Q: The target is a bacterial polymerase nucleotidyl transferase domain-containing protein: MINIEKLKEDIINRLKPLDLEQIILFGSYAYGTPTKDSDIDLYVVTKDDYIPQSYRENIDIKLKVSRAIKDLQKIIPIDTITHTKAMNKKFIQMGSMFSKEILNKGIQIYG

The starting minibinder is: MSEEEVKEAVREILAEDPEYPEFKPGDIESIKITREGNIYEATAYFKKGRVILFFLEDDNGKLLLMLKLRRR

The predicted pose of the binder on its target:
């Protein structure tokens, strides 16, 4: 089983230079029962205040985050959902079961 | 939006995203779509039980990628 507290520190240190708004840990490592096959799930909010207008633009924003933690992927799979502040507002307003789970049960580790 | 339009969006997103090179559009075995309001949940199934979940929002006839997450 991974040392989650050390991993949180490593993630924060790599992502801090990106000047992010918020990082939330969700999924099995936040409120579930993680197994050896479980991913680390991160919800990341950037300080950008626009909605991406293409899949390419959305992907490019996500890749900035993914590249910063790429070396940690050797230790454990890390999956991310990356939103701008504008997308985060839509996500909150959506009020879906999935969005409520992340936003209400997730553990804020940065921001 | 039709189911085929949603499936095509899933394939386009996978073709453009280099993060999961092992999950290419040609490797999709099936896509299950459910809809709630203007949100489409698309689940793309791959070999060995691997799964990617997509939430796509229909914003006046344009699909916005709200999330993409590997579920397994």
């Amino acid at each position: 089983m991974i040392n989650i507290e050390k991993l949180k520190e490593d993630i924060i240190n790599r992502l801090k230079p990106l000047d992010l708004e918020q990082i939330i840990l969700f999924g099995s490592y936040a409120y579930g029962t993680p197994t050896k096959d479980s991913d680390i799930d991160l919800y990341v909010v950037t300080k950008d205040d626009y909605i991406p207008q293409s899949y390419r633009e959305n992907i490019d924003i996500k890749l900035k985050v993914s590249r910063a933690i790429k070396d940690l992927q050797k230790i454990i799979p890390i999956d991310t959902i990356t939103h701008t502040k504008a997308m985060n507002k839509k996500f909150i307003q959506m009020g879906s079961m999935f969005s409520k789970e992340i936003l209400n049960k997730g553990i804020q580790i940065y921001g | 939006m039709s189911e085929e339009e949603v499936k095509e969006a899933v394939r386009e997103i996978l073709a453009e995203d280099p993060e999961y090179p092992e999950f290419k559009p040609g490797d999709i075995e099936s896509i299950k779509i459910t809809r709630e309001g203007n949100i489409y949940e698309a689940t793309a199934y791959f070999k060995k039980g691997r799964v990617i979940l997509f939430f796509l929002e229909d914003d006046n006839g344009k699909l916005l990628l709200m999330l993409k997450l590997r579920r397994r």

All structures and binding effects here are predicted from computer models, not measured.

The binder's E16, in helix 1, makes backbone-mediated hydrogen bonds with target R56. Would E16D make the binder better?

A: Probably not; predicted binding looks about the same. D16 keeps a backbone hydrogen bond and forms a salt bridge with R56, apparently an even trade. The starting design remains the parent sequence.

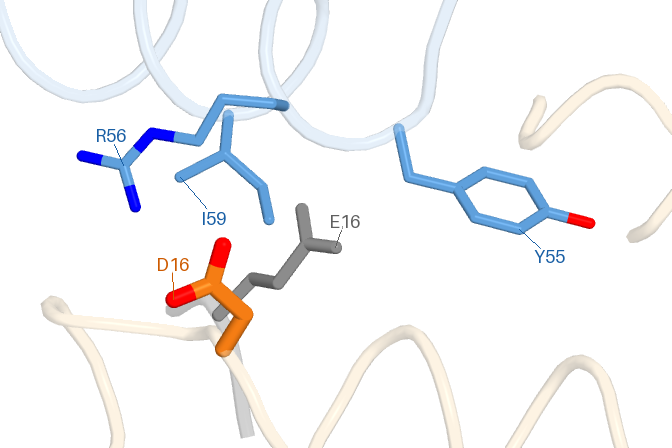
E16D beside target Y55, R56 and I59, with the old side chain gray, the new one orange and target residues blue. In every panel, a dashed line is a polar contact in that particular model; a bond that most other predictions lack is treated as absent in the text.

Q: E12, in the same helix, rests against target Y55. Would E12Y compromise the binder's hold?

A: Unlikely; the hold is predicted to tighten. Y12 lies against target Y55, R56 and I59 and hydrogen bonds to D60. Its ring probably covers this patch better than glutamate while still offering a polar tip. E12Y joins the parent sequence.

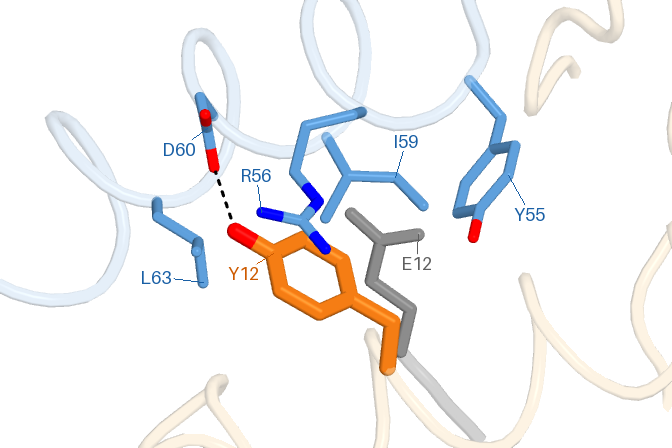
E12Y with target Y55, R56, I59 and D60, the old binder overlaid on the new pose.

Q: The binder's K68, in strand 4, pairs with target D79 and bonds to the T80 backbone, but sits near the target's positive K62. Does K68S leave binding unchanged?

A: Yes, roughly, in the prediction. Serine only grazes target K62 and I81, so relief from repulsion may offset the lost bonds. The parent sequence keeps K68.

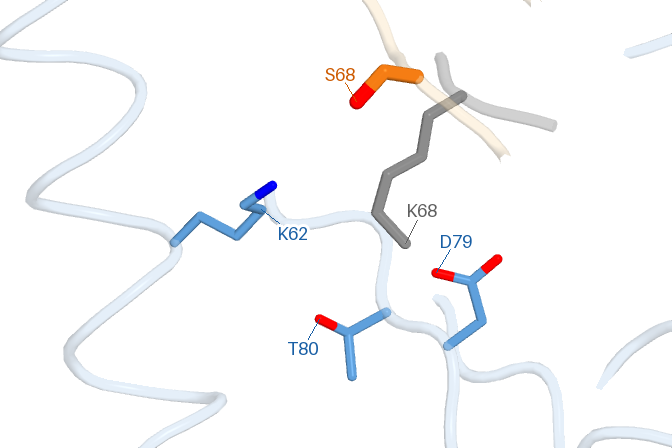
K68S with target K62, D79 and T80.

Q: I13, in the binder's helix 1, touches target I59. Tell me plainly whether I13V helps or harms.

A: It is predicted to help. Valine touches the same residue, so the contacts don't explain the gain, though a smaller hydrophobic side chain may fit more comfortably. I13V is carried forward.

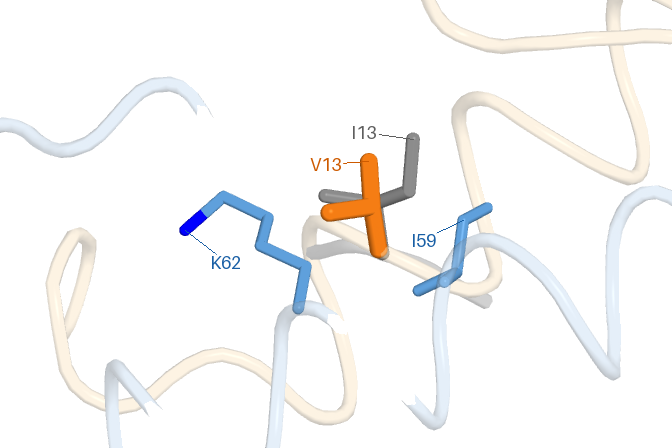
I13V with target I59 and K62.

Q: The binder's loop residue Y20 has no consistent target contact in this parent sequence. What happens if we go with Y20E?

A: Predicted binding gets weaker. Glutamate finds no partner either, and the binder shifts, taking Y12 and V13 off target I59. An added negative charge near target D79 may be responsible.

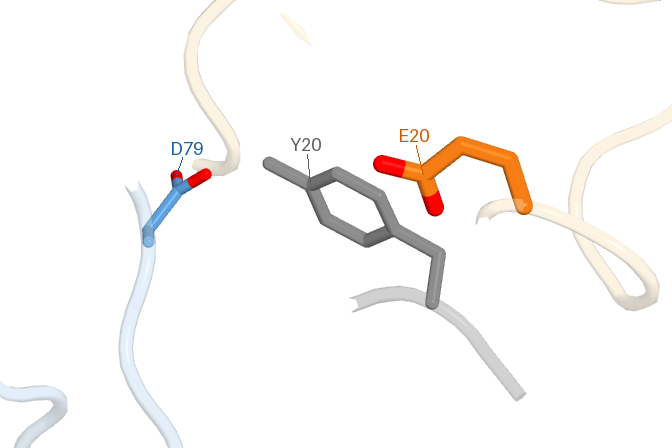
Y20E with target D79.

Q: The binder's own K62, in strand 4, leans on target Q53. Would K62L hurt how it sticks?

A: Yes, it's predicted to hurt badly. The binder adopts a different pose, with L62 making a backbone hydrogen bond to target Y55. Lysine may suit the polar surroundings better, though that hardly explains so large a loss.

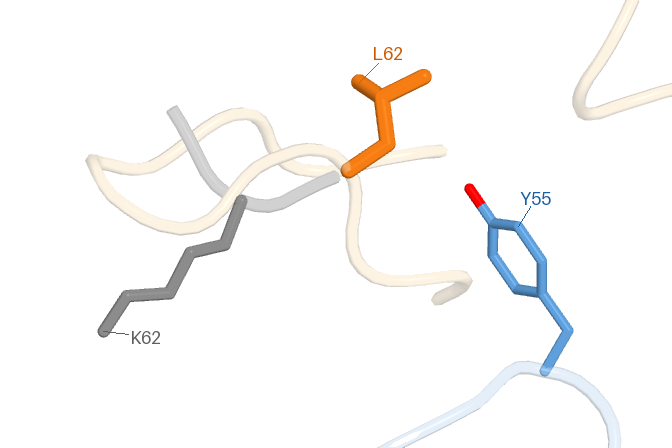
K62L with target Y55, the old binder overlaid on the new pose.

Q: The binder's Y12 now touches target Y55, R56 and I59 and hydrogen bonds to D60. Would Y12E make the binder better?

A: Probably not; the modelled variant looks worse. The pose shifts and glutamate reaches only target Y55. This reversal supports the idea that tyrosine's broader coverage matters, even with V13 present.

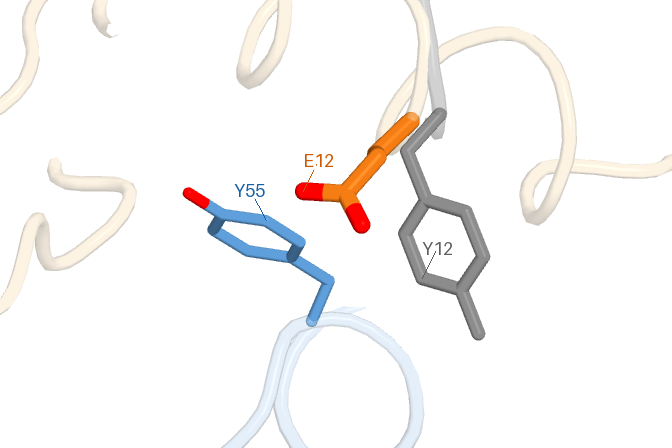
Y12E with target Y55, the old binder overlaid on the new pose.

Q: L64, in the binder's strand 4, nestles against target I51, P52 and M87. Would L64Y compromise the hold?

A: Yes, it is expected to compromise it severely. The variant cannot be placed reliably on the target, so its contacts are unknown. Tyrosine may be too bulky or polar for this hydrophobic spot.

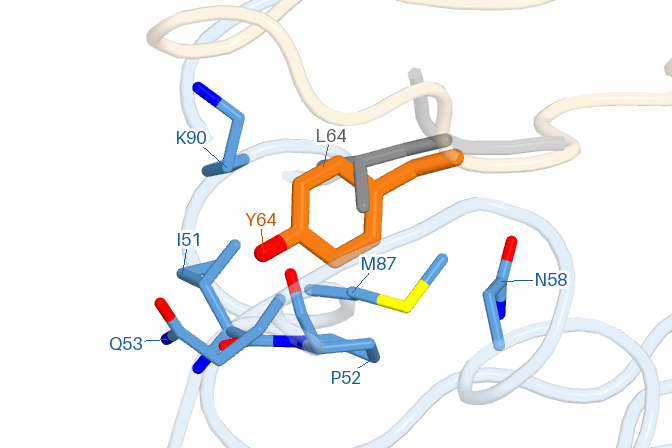
L64Y overlaid on the earlier design's pose, with target residues including I51, P52 and M87.

Q: R35, in the binder's strand 1, makes no lasting contact with the target. Does R35Q leave binding unchanged?

A: No, predicted binding goes up. Glutamine has no steady partner either, but binder F55 gains contact with target F98, and binder L64 with target K90. The effect seems indirect, and its cause is unclear. R35Q joins the parent sequence.

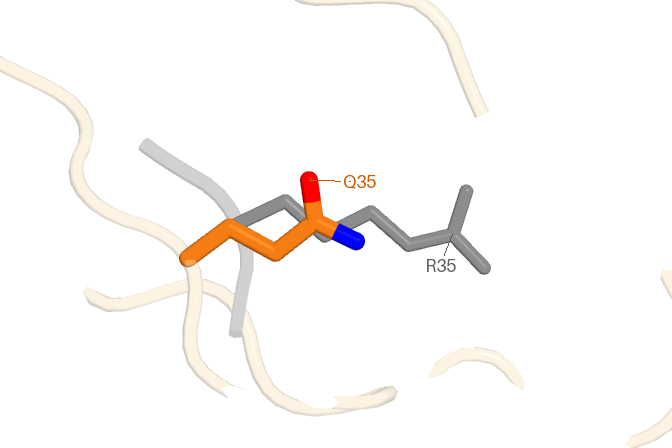
R35Q, with no target residue close enough to draw.

Q: In this parent sequence, the binder's K68 still sits near the like charge of target K62. Plainly, does K68A help or harm?

A: It harms predicted binding. Alanine just brushes target D79 and T80, and the pose shifts, pulling binder Y12 and V13 off target I59. Serine was tolerated in an earlier parent sequence, so losing lysine isn't a full explanation; polarity or the intervening substitutions may matter.

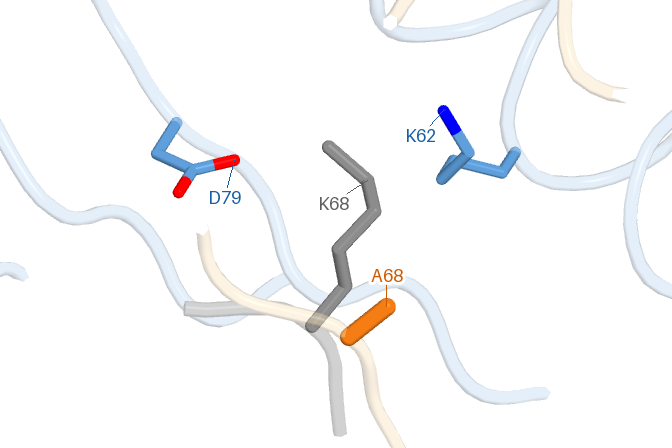
K68A with target K62 and D79.

Q: The binder's loop residue E19 forms a salt bridge with target K62 and hydrogen bonds with S66 and T80, while lying against the acidic D79. What happens with E19S?

A: Binding is expected to weaken. Serine scarcely reaches target K62 and S66. Glutamate's length and charge probably support a network worth more than any repulsion from D79.

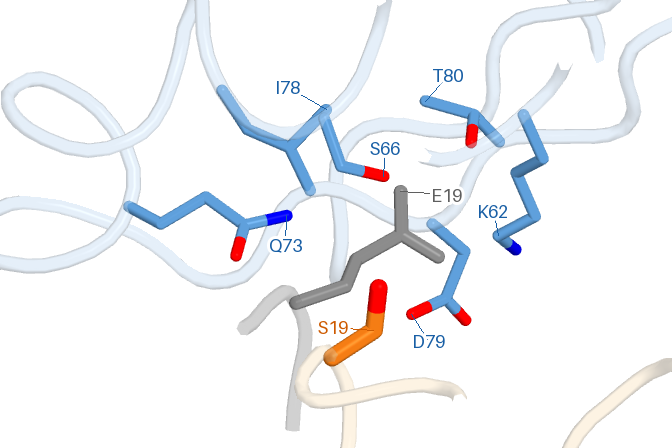
E19S with target residues including K62, S66, D79 and T80.

Q: A9, in the binder's helix 1, sits against target Y55 and makes a backbone hydrogen bond to it. Would A9Q hurt how the binder sticks?

A: Yes, it's predicted to hurt a great deal. Glutamine holds no steady contact, and the shifted binder loses the salt bridge from its D17 to target K62. There may be too little room for a longer side chain.

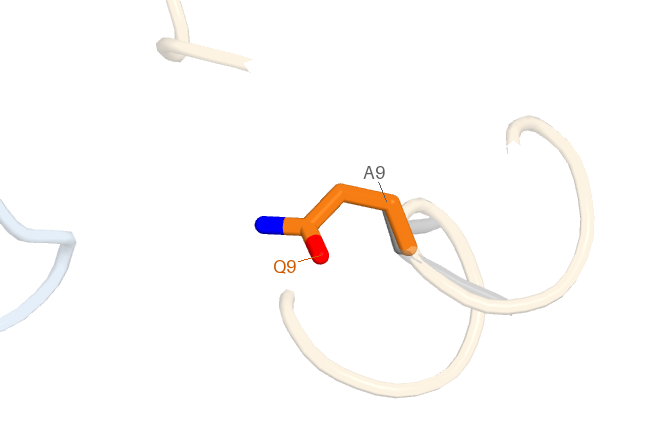
A9Q, the old binder overlaid on the new pose, with no target residue close enough to draw.

Q: Would A9Y, putting a ring where that alanine meets target Y55, make the binder better?

A: Probably not; it looks far worse in the model. The new tyrosine only skims Y55, and the pose shifts again. Since both an amide and a ring fare poorly, size is the likely problem.

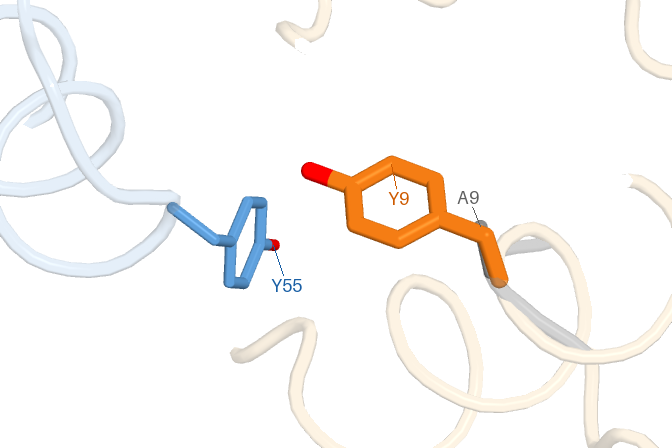
A9Y with target Y55, the old binder overlaid on the new pose.

Q: R71, in the binder's strand 4, has no regular partner on the target. Would R71E compromise the hold?

A: Yes, the predicted hold is far weaker. Glutamate also lacks a partner, while binder A9 and L56 lose interactions with target Y55. The charge reversal might disturb the strand, but direct contacts don't explain the result.

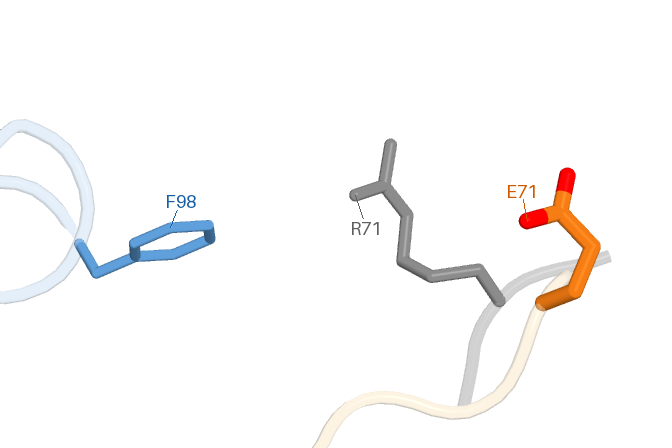
R71E with target F98.

Q: E57, in the binder's strand 3, forms a salt bridge with target K90. Does E57W leave binding unchanged?

A: No, computed binding drops sharply. Tryptophan finds no stable contact, and binder F55 comes off target F98. Losing the charge pair probably costs something, and the added bulk may too.

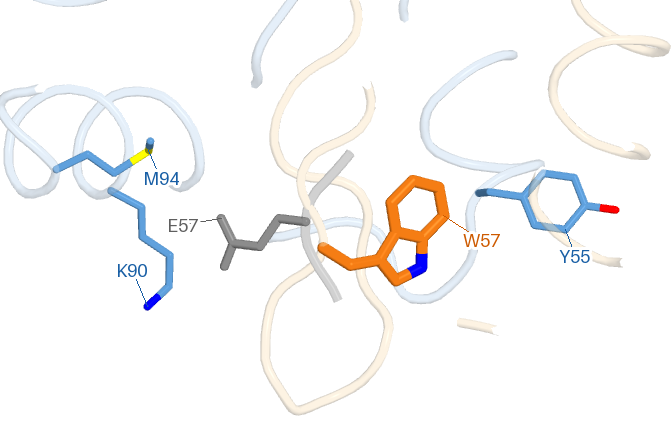
E57W with target Y55, K90 and M94.

Q: The binder's F55, on the same strand, rests on target F98. Tell me plainly whether F55E helps or harms.

A: It is predicted to harm. Glutamate makes only glancing contact with target M94, S96 and F98. A charged group is probably a poor replacement for a ring on this largely hydrophobic surface.

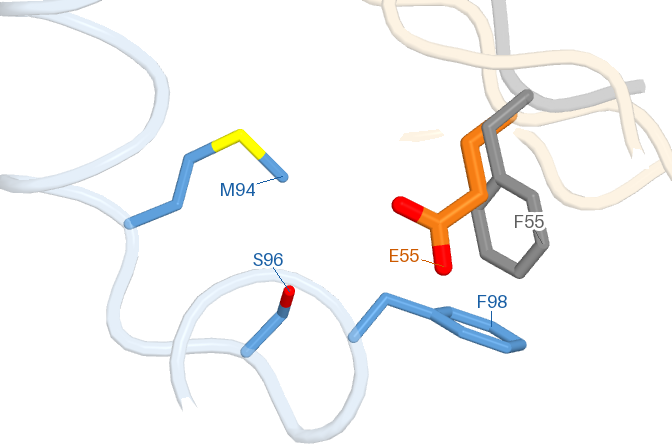
F55E with target M94, S96 and F98.

Q: R70, in the binder's strand 4, forms a salt bridge with target D39. What happens if we go with R70Y?

A: Predicted binding gets much weaker. Tyrosine lies against target D79 with a backbone hydrogen bond, but the salt bridge is gone and the pose shifts. This acidic region probably prefers a positive side chain.

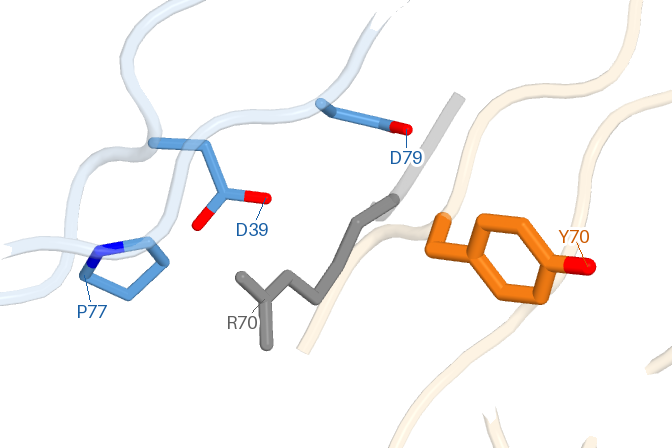
R70Y with target D39, P77 and D79.

Q: Which design comes out best overall?

A: The one carrying E12Y, I13V and R35Q, which is predicted to bind far better than the start and has a confidently modelled interface: MSEEEVKEAVRYVLAEDPEYPEFKPGDIESIKITQEGNIYEATAYFKKGRVILFFLEDDNGKLLLMLKLRRR

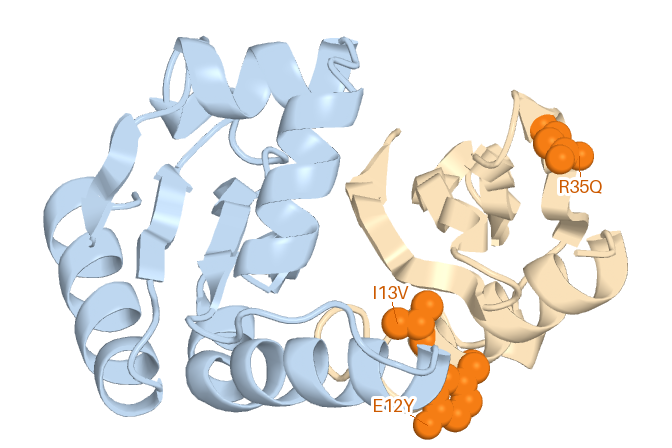
The whole final complex, with the target pale blue, the binder pale orange and side chains that differ from the start as orange spheres.

Q: What does this target want from a binder?

A: The predictions favor a close fit between helix 1 and target Y55 and I59, with a small alanine at binder position 9, tyrosine at 12 and valine at 13. On the binder's strands, they favor hydrophobic side chains: F55 against target F98, and L64 against target I51 and P52. Binder residues 65 to 67 and 69 add hydrophobic contacts and some backbone hydrogen bonds, though no substitution tests them.

Around those patches, the predictions favor complementary charges: binder E19 for target K62, binder E57 for target K90, and binder R70 for target D39. They also favor Q35 and keeping Y20, K62 and R71 in the binder, for less clear reasons. They argue against enlarging binder position 9, putting tyrosine at 64 or alanine at 68, swapping the aromatic rings at 12 or 55 for glutamate, and giving up those salt bridges.